Researcher: The site on Cmr5, a CRISPR type III-B protein from Bacillota, is a helical surface where hydrophobic side chains lie among charged and polar ones. A binder has to cover the former without stranding the latter away from water.

The target sequence is: MSAETALPSLDFLAAECSQKISAAIDPTDGNKKAQDMENLITKALGVLQEQGVYALFLFLLSRCGSGDEGENDEKRAAAVLVSELLVMLGKEPLGALQIGYLDKLDSASVSKQKTKILSHVADHIVRKNDTLFLVRDLFEQALIYARYTAKASKKGR

The starting minibinder, 65 residues long, is: QSLAERALEAFPRIAPYLYPYYAGKVEAEDSEEEKEKLIKDFEEDIKDMRELVEEVAEVEAAEAQ

The two are predicted to dock like this:
């Protein structure tokens, strides 16, 4: 029996998000970028688990760089995390929840939109408990997957 | 509750988590050079968050006009 095309599961969305986060790791730069991403995700997971979604974005946005050369790779990783987590919220089946960020967003534009992003999180994500708990679980799963990928990318090239 | 007030409430809660994270890594590290780098990274994390909280308050005050 062939399966009909179905909307993606939340686990699929988390896995897809983690793959996009991992794609920002450049293996030609050796283990440093993977280590920087793993370190950042470890801190971010702790903040998310202990303090919640708003605190997560406050922390990550404070760490975002503009993508300038010479910036710490962890700062570039923070912008990737922000953009990919928010882009995930705009995908089906989450569209009905109206939690997706409305402006164009990629890692290069995060630093120009920090206050707007925080307002979006406050107004559309953390306002209602059902939405907050769903998003908290989704982000946690995506970050766990991404941390394992960053850790694994340090082995053999 | 305003965006600036929410950011001000969240900031003190994040710092206590970050201190044990960095303290544990410093304790496990043998190299004095690496310990100093970890302390600098912690200080940078705190500075960056303080600056963002201030930026949010400035933007919100400007928008209240």
């Amino acid at each position: 029996m062939s399966a009909e095309t179905a909307l993606p599961s939340l686990d699929f969305l988390a896995a897809e998000c983690s793959q996009k986060i991992s794609a920002a790791i450049d293996p030609t730069d050796g283990n440093k970028k993977a280590q920087d991403m793993e370190n950042l995700i470890t801190k971010a997971l702790g903040v998310l688990q202990e303090q919640g979604v708003y605190a997560l974005f406050l922390f990550l946005l404070s760490r975002c760089g503009s993508g300038d050369e010479g910036e710490n790779d962890e700062k570039r990783a923070a912008a990737v995390l922000v953009s990919e987590l928010l882009v995930m919220l705009g995908k089906e089946p989450l569209g009905a929840l109206q939690i997706g960020y409305l402006d164009k967003l990629d890692s290069a534009s995060v630093s120009k939109q920090k206050t707007k992003i925080l307002s979006h999180v406050a107004d559309h994500i953390v306002r209602k408990n059902d939405t907050l708990f769903l998003v908290r679980d989704l982000f946690e799963q995506a970050l766990i997957y991404a941390r394992y990928t960053a850790k694994a990318s340090k082995k053999g090239r | 509750q305003s965006l600036a007030e929410r950011a001000l409430e969240a900031f003190p809660r994040i710092a206590p988590y970050l201190y044990p994270y960095y303290a544990g890594k410093v304790e496990a590290e043998d190299s004095e050079e690496e310990k100093e780098k970890l302390i600098k990274d912690f200080e940078e994390d705190i500075k960056d968050m303080r600056e963002l909280v201030e930026e949010v308050a400035e933007v919100e005050a400007a928008e209240a006009q």

Modeller: All structures and outcomes here are computed, and no experiment backs them. The binder's first helix runs along target K43, V47 and Y54, while its second covers L58 and S62 and forms salt bridges with K43 and R63.

Researcher: The first candidate is I14Y, in helix 1, where isoleucine packs against target V47, A55, L58 and F59. Does it leave predicted affinity intact?

Modeller: No, predicted affinity drops. Y14 keeps no steady contact with the target, and binder A10 and Y17 lose their packing on target Y54 and K43, respectively. The hydrophobic patch probably cannot accommodate a long ring with a polar tip.

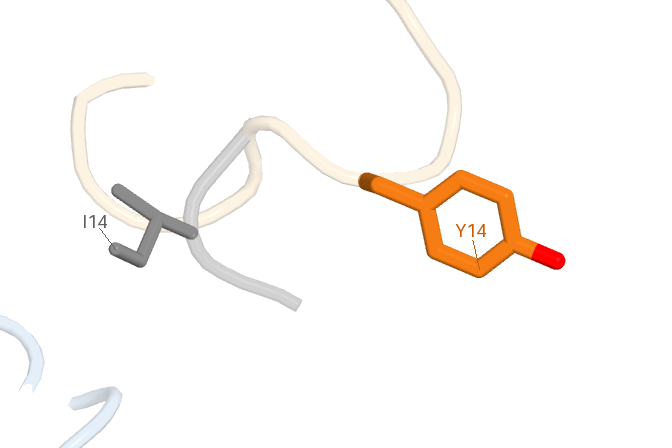
I14Y with the old binder laid onto the new pose, the old side chain gray and the new one orange; target residues, blue in close-ups, are too distant to be drawn. Each close-up shows one of several predicted models, with close polar atoms joined by dashes; only those that persist from model to model count as bonds in the text.

Researcher: Binder R6, earlier in that helix, lies against target Y54. Where does R6Y land relative to the running best?

Modeller: On par in the predictions, so arginine stays. The tyrosine keeps Y54 and also reaches target A122, but the added contact brings no evident benefit.

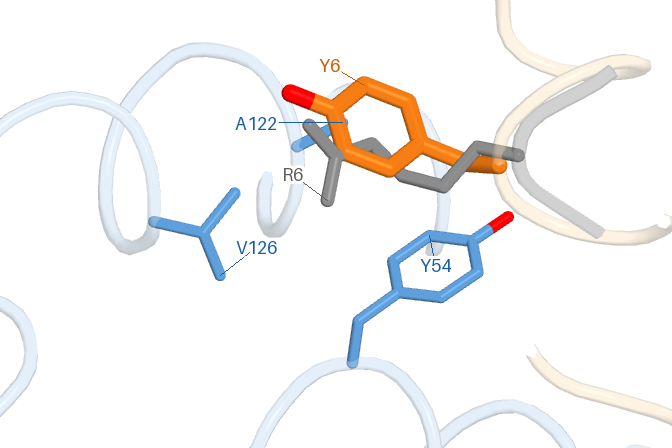
R6Y with target Y54, A122 and V126.

Researcher: Binder K25, far along helix 1, only grazes target N39. Should I prioritize K25Y when choosing which binders to make?

Modeller: No, deprioritize it; predicted binding falls. The model cannot place this variant with confidence, so there are no reliable contacts to explain the decline.

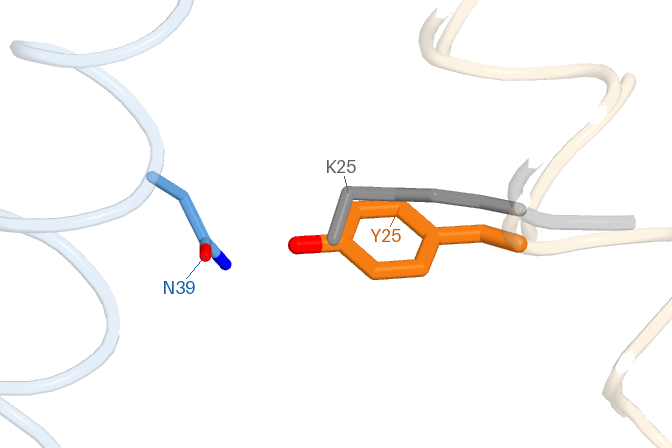
K25Y with target N39.

Researcher: In helix 2, binder E44 brushes target R63 and K75. Does E44D preserve predicted affinity?

Modeller: Yes, it is about the same, and E44 is retained. Aspartate still skims R63. Shortening a peripheral side chain while keeping its charge seems to matter little.

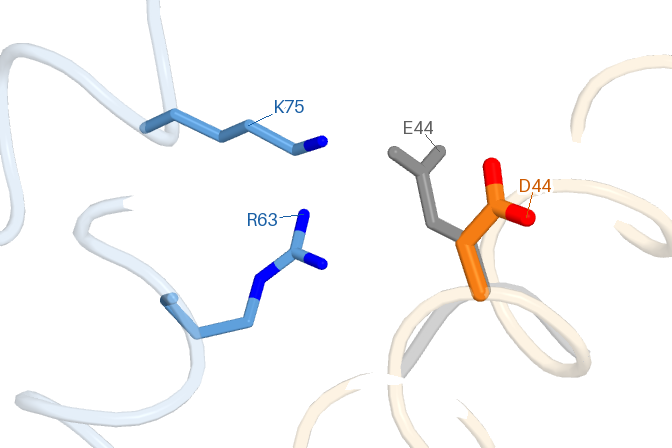
E44D with target R63 and K75.

Researcher: Binder Y17, in helix 1, hydrogen-bonds to the backbone of target T42 and packs on K43, G46 and V47. Where does Y17T land?

Modeller: Far above the running best in the predictions, and it is carried forward. Threonine keeps G46 and V47, packs on target E50, and hydrogen-bonds to E50 and Q51. Binder K25 also gains a hydrogen bond to target N39. The short side chain likely suits this spot because it offers both a methyl for packing and a hydroxyl close to the helix, within reach of polar partners.

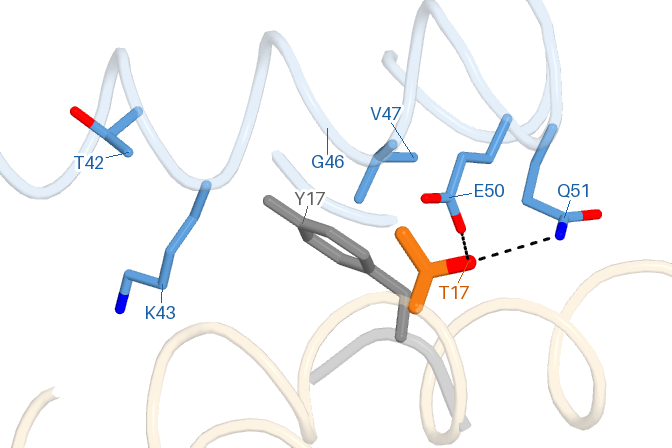
Y17T with target T42, K43, G46, V47, E50 and Q51.

Researcher: With T17 in place, binder R6 still rests on target Y54. Is R6M worth prioritizing?

Modeller: Yes, predicted binding rises, and this becomes the running best. Methionine packs on target Y54 and A122. Tyrosine reached both without a gain, so the advantage may lie in a flexible, nonpolar chain that molds itself to the surface.

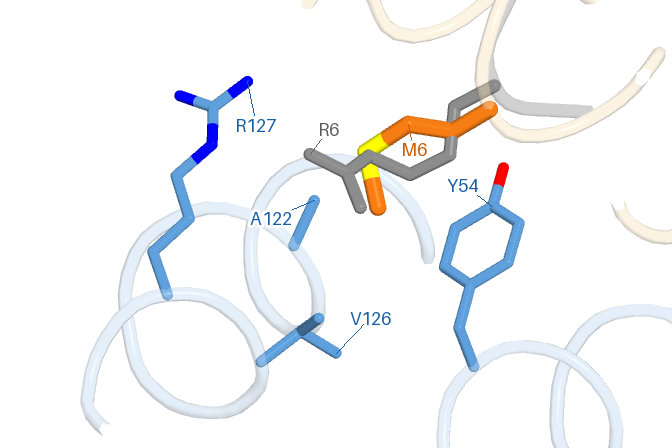
R6M with target Y54, A122, V126 and R127.

Researcher: Binder D45, in helix 2, forms salt bridges with target K43 and R63 and sits near the like charge of target E74. Does predicted affinity hold up with D45E?

Modeller: Yes, it is essentially unchanged, so D45 stays. Glutamate keeps both bridges and adds packing on target K43 and F59, while binder I14 and L18 pick up target F59 and V47, respectively. E74 remains close. The charge pairing probably matters more than the length of the acid.

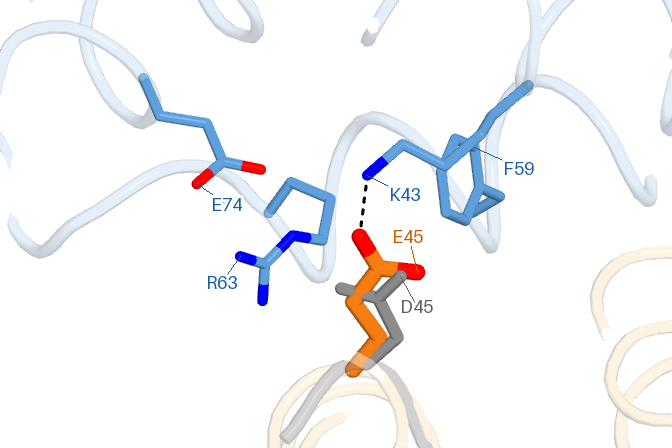
D45E with target K43, F59, R63 and E74.

Researcher: Binder K25's contact with target N39 is marginal in the running best. How does K25I compare?

Modeller: It is predicted to land far below. Isoleucine makes no steady target contact, and binder D45 no longer sits near target E74, which hints at a shifted pose. Losing lysine's reach or charge may be responsible, though so faint a contact hardly explains the size of the fall.

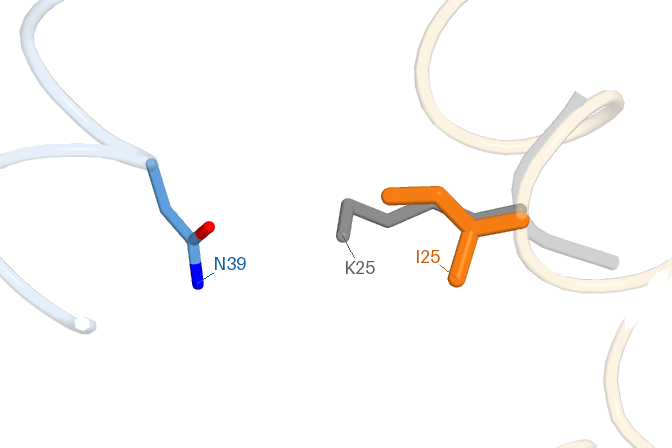
K25I with target N39.

Researcher: Binder A10, in helix 1, packs on target Y54. Should A10L be a priority?

Modeller: No, binding is expected to fall. Leucine touches target Y54 and A55, and binder A7 gains target L58, but binder I14 loses V47 and L58. The larger side chain seems to act as a wedge, gaining contacts at the expense of the residue one turn along.

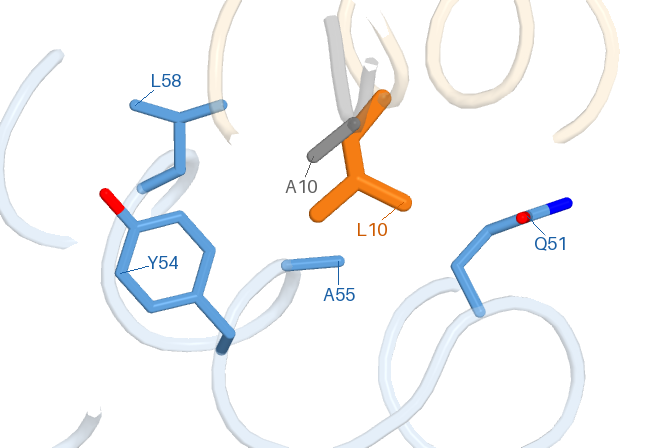
A10L with target Q51, Y54, A55 and L58.

Researcher: Binder M6 lies on target Y54 and A122. Does M6W leave predicted affinity intact?

Modeller: No, it drops. Tryptophan keeps Y54 but trades A122 for target V126, and binder R13 gains a hydrogen bond to target Q51 involving the backbone. Neither ring tried here improves on the residue it replaces, which suggests that a pliable chain fits better than a rigid one.

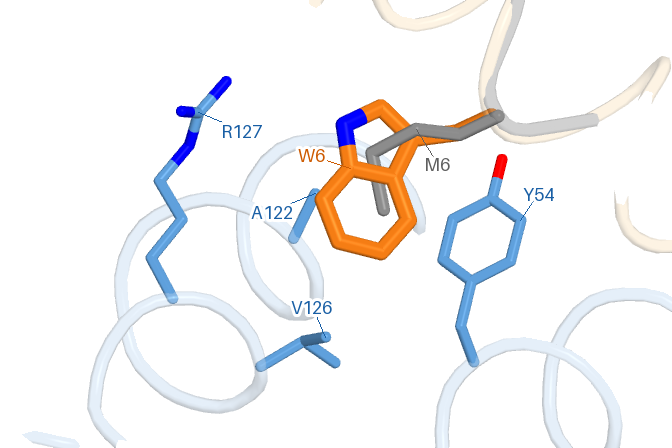
M6W with target Y54, A122, V126 and R127.

Researcher: Where does K25S, replacing the binder lysine that skims target N39, land relative to the running best?

Modeller: Far below it in the predictions. Serine has no steady target contact. Binder Y21 now packs on N39, and binder D45 again ends up away from target E74. Since a small polar residue fails too, hydrophobicity alone is unlikely to explain the isoleucine result.

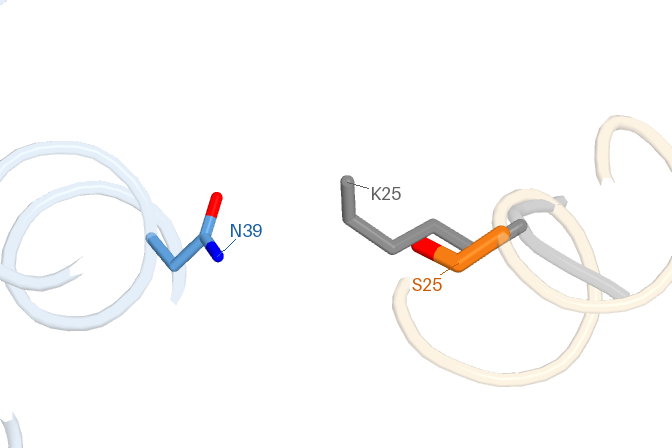
K25S with target N39.

Researcher: Should I prioritize K25R, at that same light contact with target N39?

Modeller: There is no particular reason to; predicted binding is about the same, and lysine stays. Arginine grazes N39 just as lysine does. Taken with tyrosine, isoleucine and serine, this suggests that the position needs a long, positively charged side chain, although the contacts do not show why.

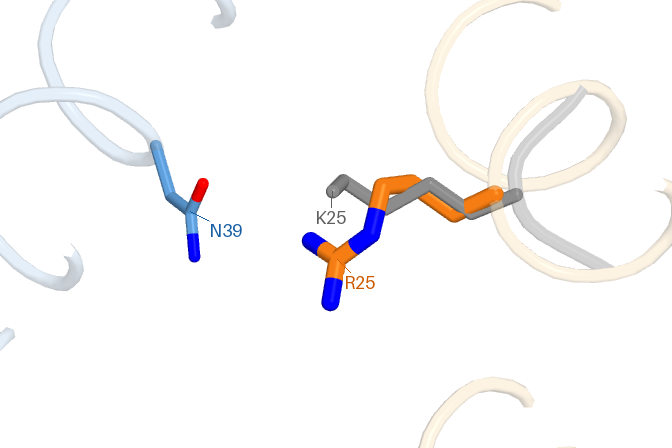
K25R with target N39.

Researcher: Binder L18, in helix 1, packs against target K43 and F59. Does predicted affinity survive L18Y?

Modeller: No, it drops sharply. Tyrosine keeps F59 but loses K43. Binder R13 gains a hydrogen bond to target Q51 involving the backbone, yet binder T17 loses its bonds to E50 and Q51, and binder D45 moves away from target E74. The ring probably displaces the helix enough to spoil its neighbor's polar contacts.

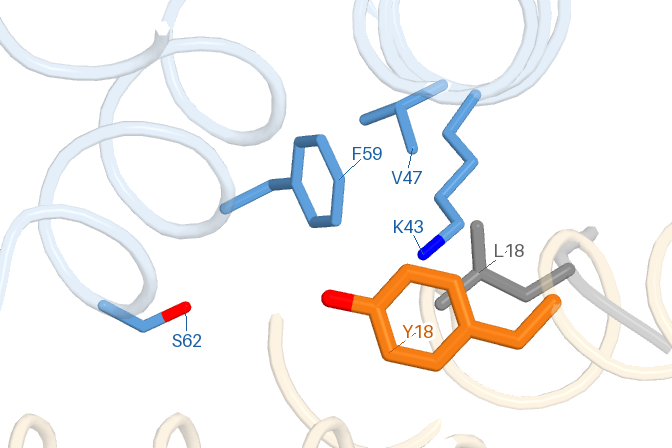
L18Y with target K43, V47, F59 and S62.

Researcher: Binder Q1, in the loop at the start of the chain, just reaches target R127. Where does Q1S fall?

Modeller: Level with the running best in the predictions, so Q1 remains. Serine makes the same glancing contact, and this terminal side chain appears to contribute little.

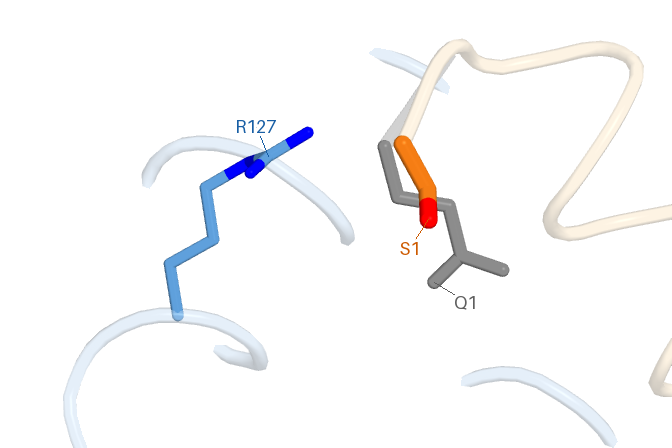
Q1S with target R127.

Researcher: Binder F11, in helix 1, makes only slight contact with target L58. Would you prioritize F11N?

Modeller: No, predicted binding falls. Asparagine still brushes L58, and binder I14 gains target F59, so the contacts do not account for the loss. Phenylalanine may support the binder's own fold, and asparagine is generally a poor helix former.

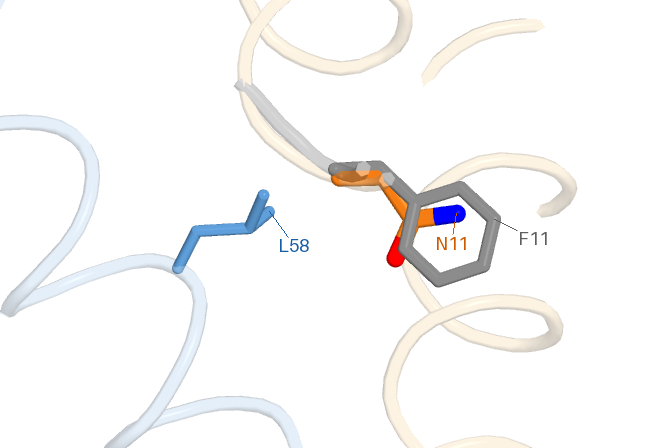
F11N with target L58.

Researcher: Binder L3, near the start of helix 1, packs on target Y54, L118 and S119. Does L3H leave predicted affinity intact?

Modeller: Predicted affinity actually increases, and the mutation is kept. Histidine gives up Y54 and L118, still packs on S119, and hydrogen-bonds to target S119 and D123. Binder A7 now meets target Y54, and binder E55 meets target T115. Histidine can both donate and accept hydrogen bonds, which likely suits this polar rim better than leucine does.

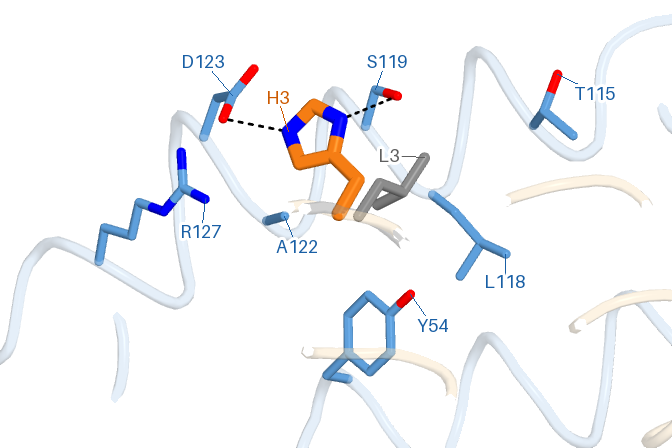
L3H with target Y54, T115, L118, S119, A122, D123 and R127.

Researcher: Which design comes out best overall?

Modeller: The one combining Y17T, R6M and L3H. It is predicted to bind far better than the starting design, with a confidently modelled interface.

Its sequence is: QSHAEMALEAFPRIAPTLYPYYAGKVEAEDSEEEKEKLIKDFEEDIKDMRELVEEVAEVEAAEAQ

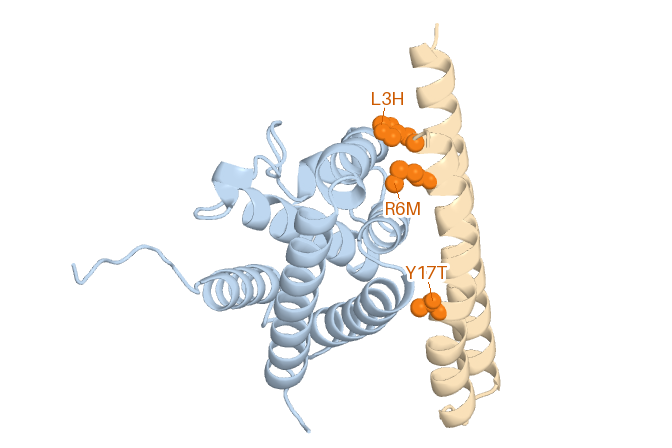
The final complex, with the target pale blue, the binder pale orange and the side chains that differ from the start as orange spheres.

Researcher: What does this target want from a binder?

Modeller: The predictions favor a closely fitted aliphatic center with hydrogen-bonding residues at its edges. On the binder, that means flexible methionine at 6 against target Y54 and A122, small alanine at 10 over Y54, isoleucine at 14 on V47, A55 and L58, and leucine at 18 on K43 and F59. At the edges, they favor threonine at 17 for target E50 and Q51, and histidine at 3 for S119 and D123.

Either acid serves at binder position 45 for pairing with target K43 and R63, and either lysine or arginine serves at 25, near N39. Positions 1 and 44 tolerate the conservative changes tried. Binder Y21, Y22, D48, M49 and L52 also form part of the modelled interface, but no mutation tests them.

The predictions argue against tryptophan at 6, leucine at 10, tyrosine at 14 or 18, asparagine at 11 and an uncharged residue at 25. Here extra bulk tends to disturb neighboring contacts, and a residue that hardly meets the target is not necessarily free to change.